# Minibinder substitutions against a Pseudomonadota helix-turn-helix protein

The binder covers a helix and the preceding loop near the N-terminus of its target, a helix-turn-helix domain-containing protein from Pseudomonadota. The helix presents alanine, cysteine and methionine among glutamines and an arginine, while the loop offers the rings of proline, tryptophan and histidine.

Target sequence: MNRNKTKTSINAPDWHRAQIQCALRMKGYSLAQLSREYGLSSGTLANALSKPWLKGELIIAMKIGIPPEKIWPSRYYDDEKPVKRILRKVY

Starting minibinder, 88 residues: SEEEAALNGEGEGLKGLRFMAKELLKYFKKLVRMVEGTDDKNPDVKELKKDFKKVKKDGDEKDYMKLGKKMKKLIYAQQAAVAEKNAQ

Folding the sequences together gives this model.
């Protein structure tokens, strides 16, 4: 956790699902399109909007160009402490 | 469902874009209420409601995208205001 820069983002609400979809569309993507590009069924990536799922969150954040902890602060911090997020091996 | 498809970005044409813009407006109003207690006197809410009504009546895909860009900027700024209030 960066001590000075994370305080405001820690206290921000998570992005709304419509906000996330809008940001993706601005970059030329839909969730269904991205799901298929990553070998997933068309509805799969949308699950990251509904519940914590690190792989899906990283894909979405990468395409938007914003760190995932700024999109979903509640998933990455607990009472201002960073939460350990475990990424399954994807090599 | 139609709502689920529109939220997933699978909604077709203007119907999906209209749903997305409607949800963004609802969300912005919620963020304003979290800071100000009401949304009906906020000038950006008034402006966005006017813009949404106009685009819904006469807009094409390009108009919805311009509206979405405007909403995105306002939502982002308002999320910072909410974060500031939550830090108090």
């Amino acid at each position: 956790m960066n001590r000075n820069k994370t305080k405001t983002s820690i206290n921000a609400p998570d992005w709304h699902r419509a906000q996330i979809q809008c940001a993706l569309r601005m970059k030329g993507y839909s969730l269904a399109q991205l799901s298929r590009e990553y070998g997933l069924s068309s509805g799969t990536l949308a699950n990251a909007l509904s519940k914590p799922w690190l792989k899906g969150e990283l894909i979405i954040a990468m395409k938007i160009g914003i760190p995932p902890e700024k999109i979903w602060p509640s998933r990455y911090y607990d009472d201002e402490k960073p939460v350990k997020r475990i990424l399954r091996k994807v090599y | 469902s139609e709502e689920e498809a529109a939220l997933n970005g699978e909604g077709e044409g203007l119907k999906g874009l209209r749903f997305m813009a409607k949800e963004l407006l609802k969300y912005f109003k919620k963020l304003v209420r979290m800071v100000e207690g009401t949304d009906d006197k906020n000038p950006d809410v008034k402006e966005l409601k006017k813009d949404f009504k106009k685009v819904k009546k006469d807009g094409d895909e390009k108009d919805y995208m311009k509206l979405g860009k405007k909403m995105k900027k306002l939502i982002y700024a308002q999320q910072a205001a909410v974060a500031e209030k939550n830090a108090q």

All structures and binding changes here are computed predictions, with nothing measured. Each mutant is made from the running best, initially the starting design, and compared with it.

## 1. p.Leu24Tyr

Leu24, in binder helix 2, rests against target Ala18, Gln19 and Cys22. Here's the takeaway for p.Leu24Tyr: predicted binding deteriorates, and leucine stays. The mutant cannot be placed reliably on the target, so its contacts are unknown. A phenol ring may be too bulky this close to the target helix.

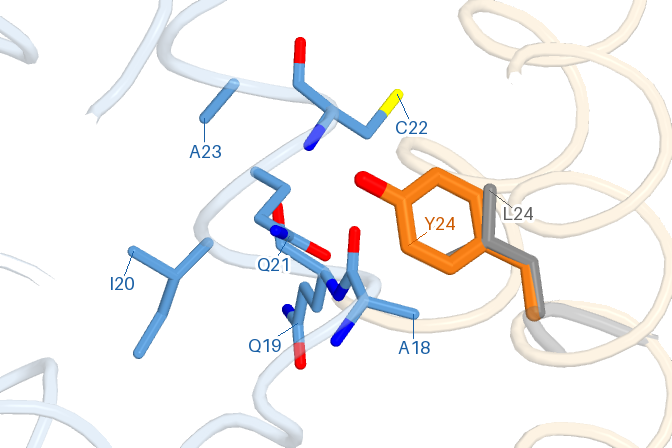
p.Leu24Tyr laid onto the earlier pose, with the old side chain gray, the new one orange and target Ala18 to Ala23 blue. These views use one predicted model apiece and draw its polar contacts as dashes; a bond that most other predictions lack is treated as absent in the text.

## 2. p.Ala83Lys

The binder is altered by p.Ala83Lys in helix 4, where alanine meets target Asn11 and Ala12. Its predicted grip is thereby loosened, and alanine is retained. No trustworthy bound arrangement emerges. A long, charged side chain plausibly fits poorly where a methyl group sat.

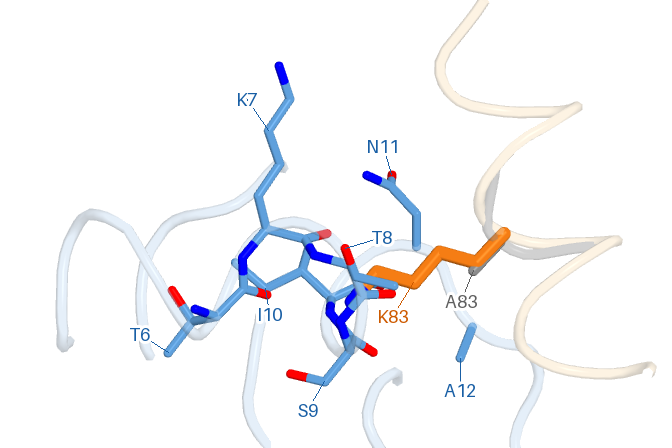
p.Ala83Lys laid onto the earlier pose, with target Thr6 to Ala12.

## 3. p.Met20Ala

Met20, in binder helix 2, lies across target Gln21, Cys22 and Arg25. Predicted binding after p.Met20Ala: reduced, so methionine remains. The mutant's position on the target is uncertain, but alanine is probably too short to cover the surface that methionine reaches.

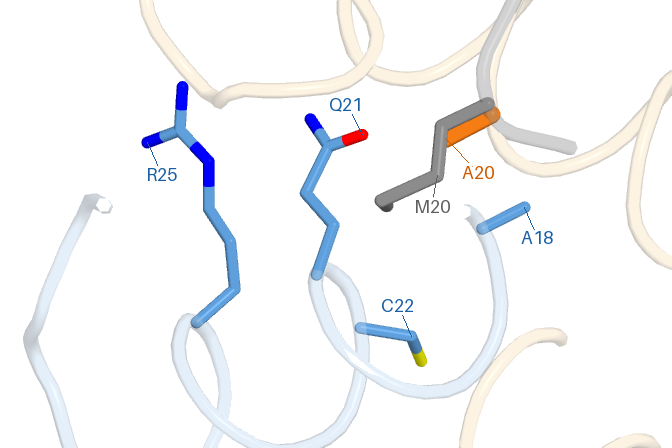
p.Met20Ala with target Ala18, Gln21, Cys22 and Arg25.

## 4. p.Gln79Met

Gln79, in binder helix 4, leans on target Pro13 and hydrogen-bonds to target Gln19. The p.Gln79Met substitution is predicted to be unfavorable for binding and is dropped. There is no dependable complex to inspect. Methionine is similar in size but lacks the amide, which suggests that the hydrogen bond matters.

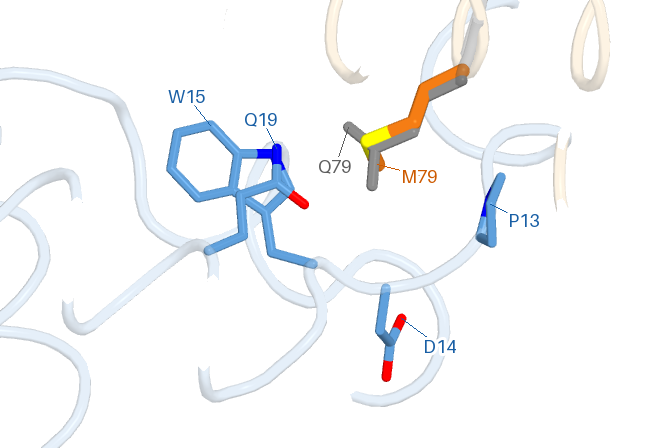
p.Gln79Met with target Pro13, Asp14, Trp15 and Gln19.

## 5. p.Tyr27Phe

Tyr27, in binder helix 2, packs against target His16 and hydrogen-bonds to the backbone of target Asp14. In the modelled complex, p.Tyr27Phe is an affinity-reducing change, and tyrosine stays. How the mutant docks is unresolved. Since only the hydroxyl is removed, loss of its hydrogen bond is the likely cost.

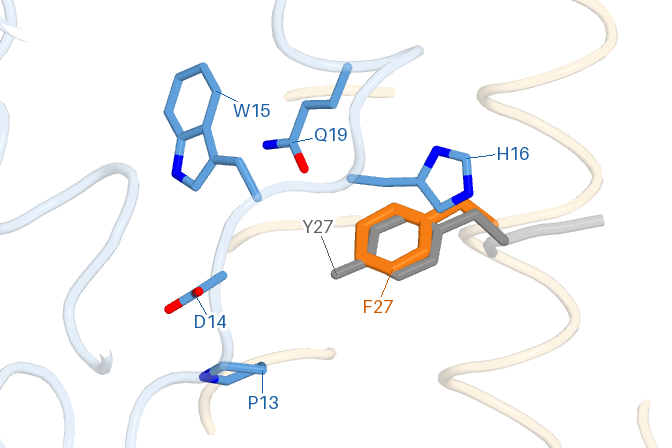
p.Tyr27Phe with target Pro13 to His16 and Gln19.

## 6. p.Ala83Trp

Binder Ala83, against target Asn11 and Ala12, now becomes tryptophan. The takeaway for p.Ala83Trp: computed binding deteriorates, and the starting design remains the running best. Again no reliable placement is found. With both a charged and an aromatic replacement faring worse, their shared bulk is the simplest explanation.

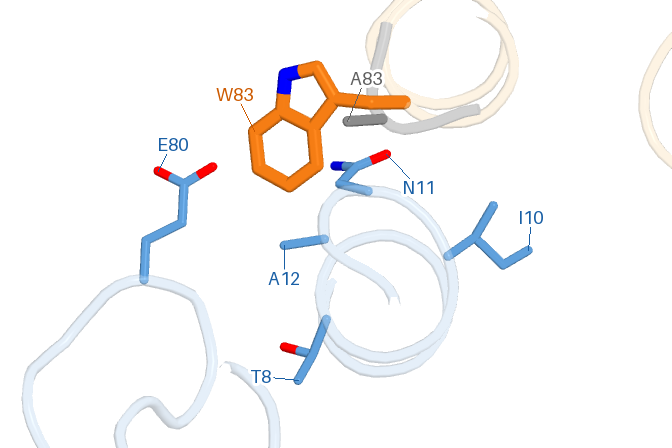
p.Ala83Trp with target Thr8, Ile10, Asn11, Ala12 and Glu80.

## 7. p.Tyr76Leu

The binder is altered by p.Tyr76Leu in helix 4, where tyrosine lies against target Trp15. Its predicted grip is greatly tightened, and this mutant becomes the running best.

Leu76 packs against the same tryptophan, so the contacts alone do not explain so large a gain. A compact aliphatic side chain may fit the indole ring more comfortably, with no hydroxyl to accommodate.

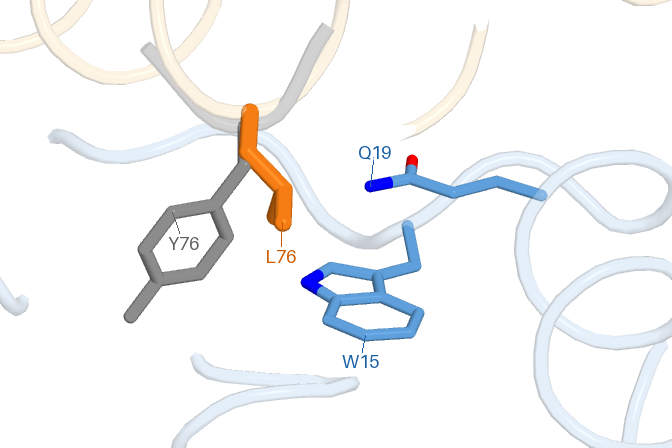
p.Tyr76Leu with target Trp15 and Gln19.

## 8. p.Gly68Tyr

Gly68, in binder helix 4, only grazes target Cys22 and Met26. Modelled binding after p.Gly68Tyr: reduced, and the substitution is set aside. Tyr68 does pack against target Cys22, so added contact is not enough. The ring may be awkward to accommodate among the binder side chains that surround it in this design.

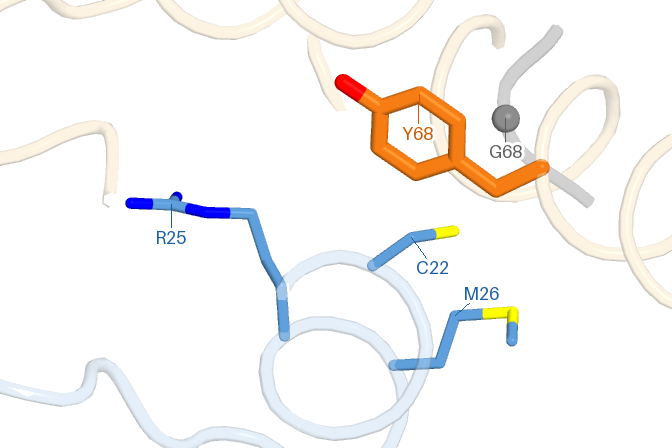
p.Gly68Tyr with target Cys22, Arg25 and Met26.

## 9. p.Gly68Leu

The same binder glycine, just within reach of target Cys22 and Met26, becomes leucine. The p.Gly68Leu substitution is predicted to be favorable for binding and joins Leu76 in the running best.

Leu68 itself still only brushes those two residues. Elsewhere, target Arg25 gains a salt bridge with binder Glu61 and loses its packing with binder Met20. The benefit may come from that rearrangement or from a steadier helix, since leucine favors helical structure far more than glycine does.

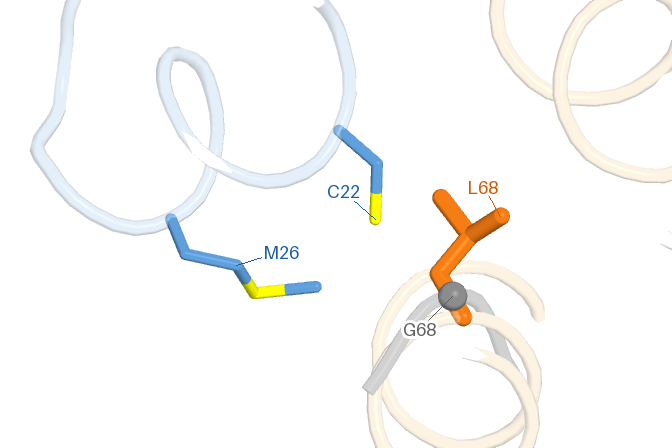
p.Gly68Leu with target Cys22 and Met26.

## 10. p.Glu10Asp

Glu10 sits in a binder loop and makes no lasting contact with the target. In the predicted complex, p.Glu10Asp is a roughly affinity-neutral change and is not carried forward. Asp10 skims target Ala32 and Arg36. Shortening a peripheral side chain while keeping its charge probably changes little.

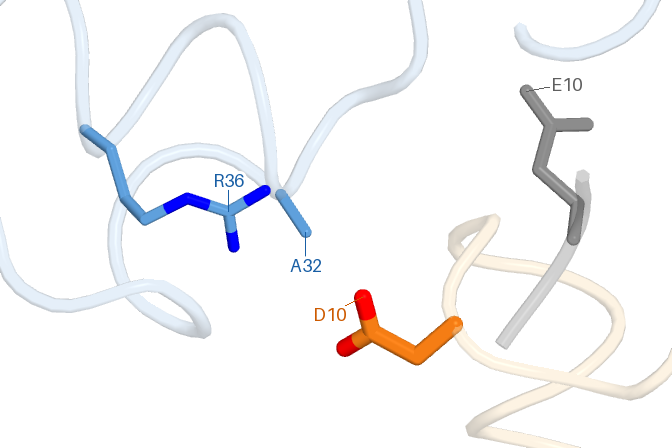
p.Glu10Asp with target Ala32 and Arg36, the old binder laid onto the new pose.

## 11. p.Lys72Leu

Lys72, in binder helix 4, has only glancing contact with target Cys22 and Met26. Here's the takeaway for p.Lys72Leu: predicted binding improves, and the running best now carries Leu68, Leu72 and Leu76.

Leu72 settles against target Gln19 and Cys22. A nonpolar side chain likely suits this patch better than a charge that needs water around it. The gain comes even though binder Leu7 stops packing against target Arg17 and the salt bridge from binder Glu61 to target Arg25 disappears, suggesting that neither is essential.

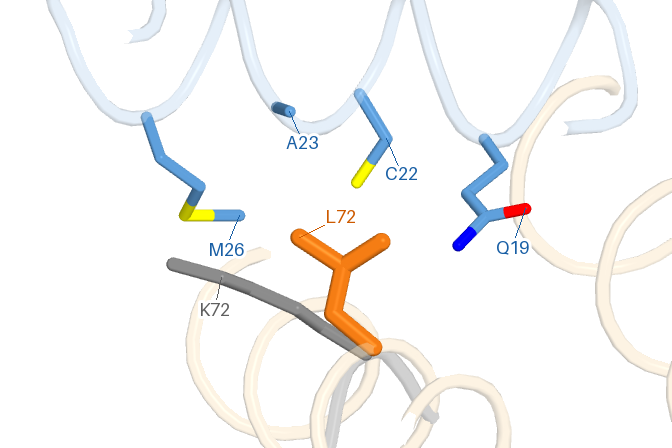
p.Lys72Leu with target Gln19, Cys22, Ala23 and Met26.

## 12. p.Glu10Asp

The binder, now with Leu72, is again altered by p.Glu10Asp, at a loop glutamate that still has no consistent target partner. Its predicted grip is kept about as it was, and Glu10 stays. Asp10 makes only faint contact with target Arg36, apparently too little for the opposite charges to help.

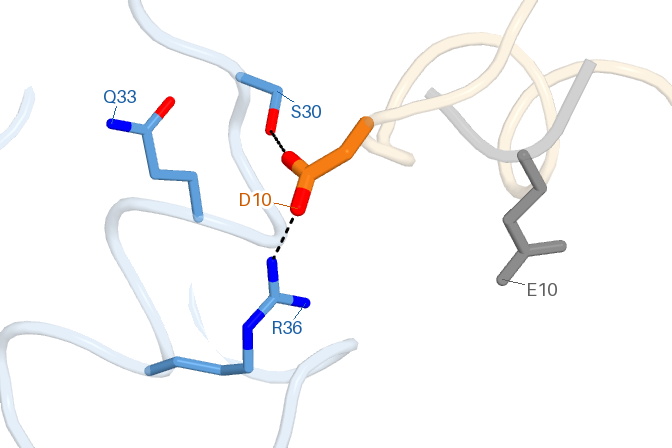
p.Glu10Asp with target Ser30, Gln33 and Arg36, the old binder laid onto the new pose.

## 13. p.Gln79Trp

Binder Gln79 still rests on target Pro13 and hydrogen-bonds to target Gln19. Computed binding after p.Gln79Trp: reduced, so glutamine is retained.

Trp79 spreads across target Ser9, Ala12, Pro13, Trp15 and Lys70 and hydrogen-bonds to the Pro13 backbone. Binder Tyr27 gains packing with target Gln19, while binder Ala83 loses it with target Asn11. Like methionine, tryptophan removes the amide that pairs with Gln19, and its wider footprint apparently does not compensate.

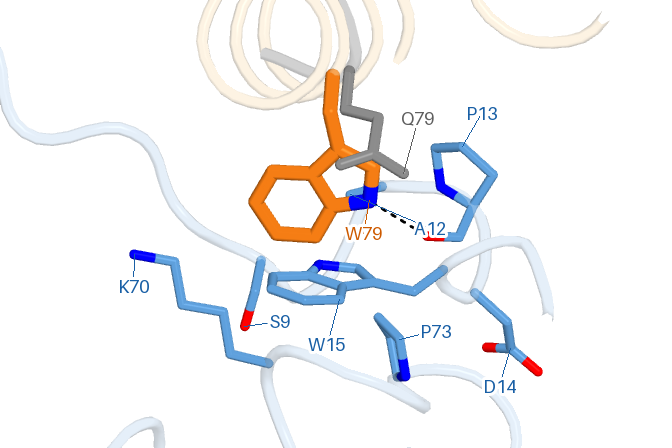
p.Gln79Trp with target Ser9, Ala12 to Trp15, Lys70 and Pro73.

## 14. p.Asn86Thr

Asn86, near the end of binder helix 4, hydrogen-bonds to the backbone of target Asn11. The p.Asn86Thr substitution is predicted to be about neutral for binding and is not adopted. Thr86 has no persistent target contact. The lost bond may be worth little because water competes readily at the edge of an interface.

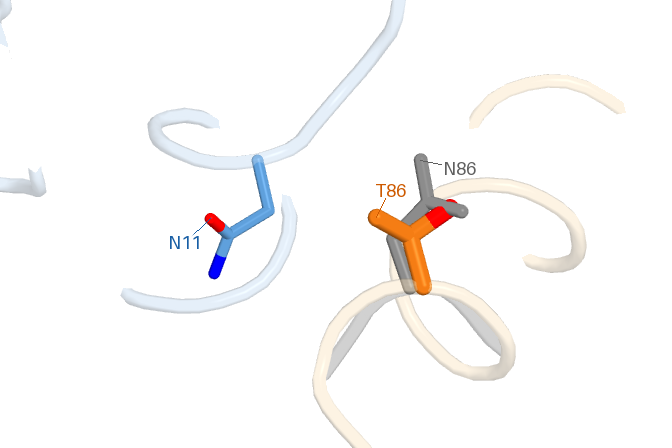
p.Asn86Thr with target Asn11.

## 15. p.Leu68Tyr

In the running best, binder Leu68 now packs against target Cys22 and Met26. For the modelled complex, p.Leu68Tyr is an essentially affinity-neutral change, and leucine stays.

Tyr68 keeps both partners, although binder Met65 loses its packing with target Met26. Tyrosine trails glycine in mutant 8 yet matches leucine here, so its effect probably depends on its neighbors, perhaps the leucine that has replaced binder Lys72 one turn away.

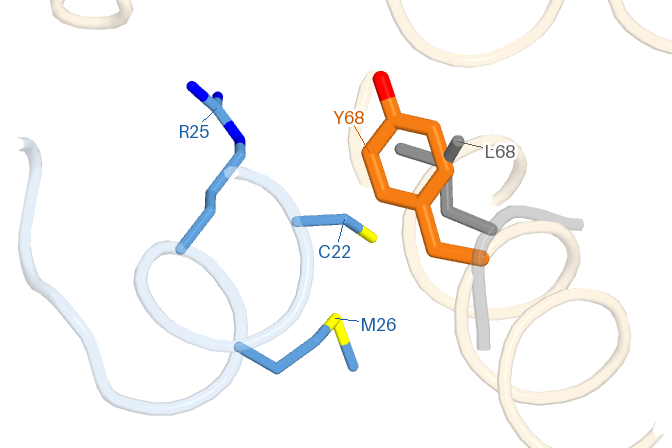
p.Leu68Tyr with target Cys22, Arg25 and Met26.

## 16. p.Met65Trp

Met65, in binder helix 4, lies against target Arg25 and Met26. The takeaway for p.Met65Trp: predicted binding holds roughly steady, and methionine is kept. Trp65 covers the same pair. Binder Leu72 gains packing with target Met26 while binder Met20 loses it with target Gln21, shifts that may cancel out.

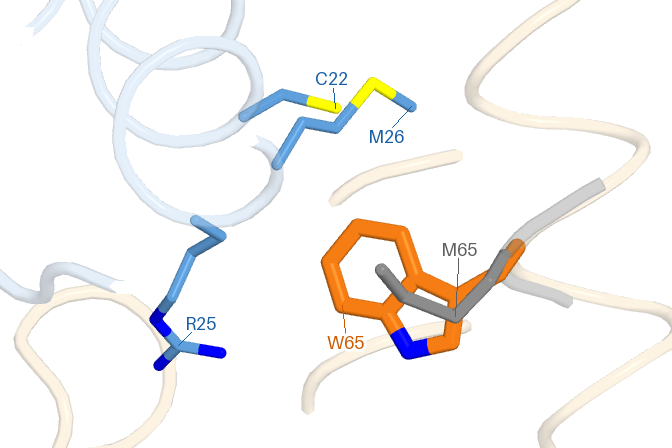
p.Met65Trp with target Cys22, Arg25 and Met26.

## 17. p.Leu76Met

The binder is altered by p.Leu76Met, where leucine meets target Trp15. Its computed grip stays much as it was, and Leu76 remains. Met76 rests on the same ring. Since methionine matches leucine and leucine far outperforms tyrosine, this position seems to prefer a medium-sized, nonaromatic hydrophobic side chain.

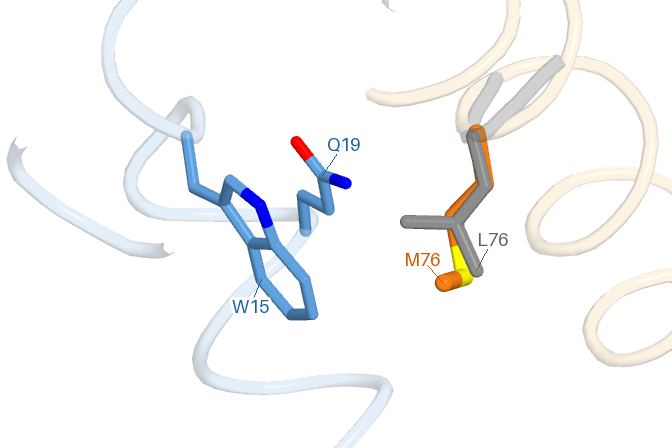
p.Leu76Met with target Trp15 and Gln19.

## What the target wants from a binder

The best design overall is mutant 11, which combines p.Gly68Leu, p.Lys72Leu and p.Tyr76Leu. It is predicted to bind far better than the starting design, and its interface is modelled with confidence.

Final sequence: SEEEAALNGEGEGLKGLRFMAKELLKYFKKLVRMVEGTDDKNPDVKELKKDFKKVKKDGDEKDYMKLLKKMLKLILAQQAAVAEKNAQ

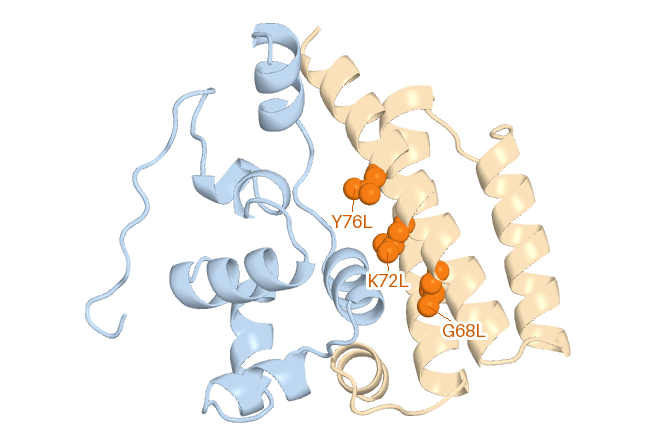
The whole final complex, with the target pale blue, the binder pale orange and side chains that differ from the start as orange spheres.

The predictions favor a nonpolar stripe along binder helix 4. Leu68 and Leu72 flank target Cys22 and reach Met26 and Gln19 respectively, while leucine or methionine at binder position 76 covers target Trp15. Binder position 65 accepts methionine or tryptophan over target Arg25 and Met26. On binder helix 2, Met20 and Leu24 complete the cover around target Cys22.

Two polar binder residues are also favored: Tyr27, bonding to the backbone of target Asp14, and Gln79, bonding to target Gln19. Binder position 83 does best small, whereas positions 10 and 86 tolerate the modest changes tried.

On the binder, the predictions argue against tyrosine at 24 or 76, alanine at 20, glycine at 68, lysine at 72 and bulk at 83. Tyrosine at 68 is tolerated only in the design carrying Leu72. They also disfavor giving up the hydroxyl of Tyr27 or the amide of Gln79, even when the replacement touches more of the target.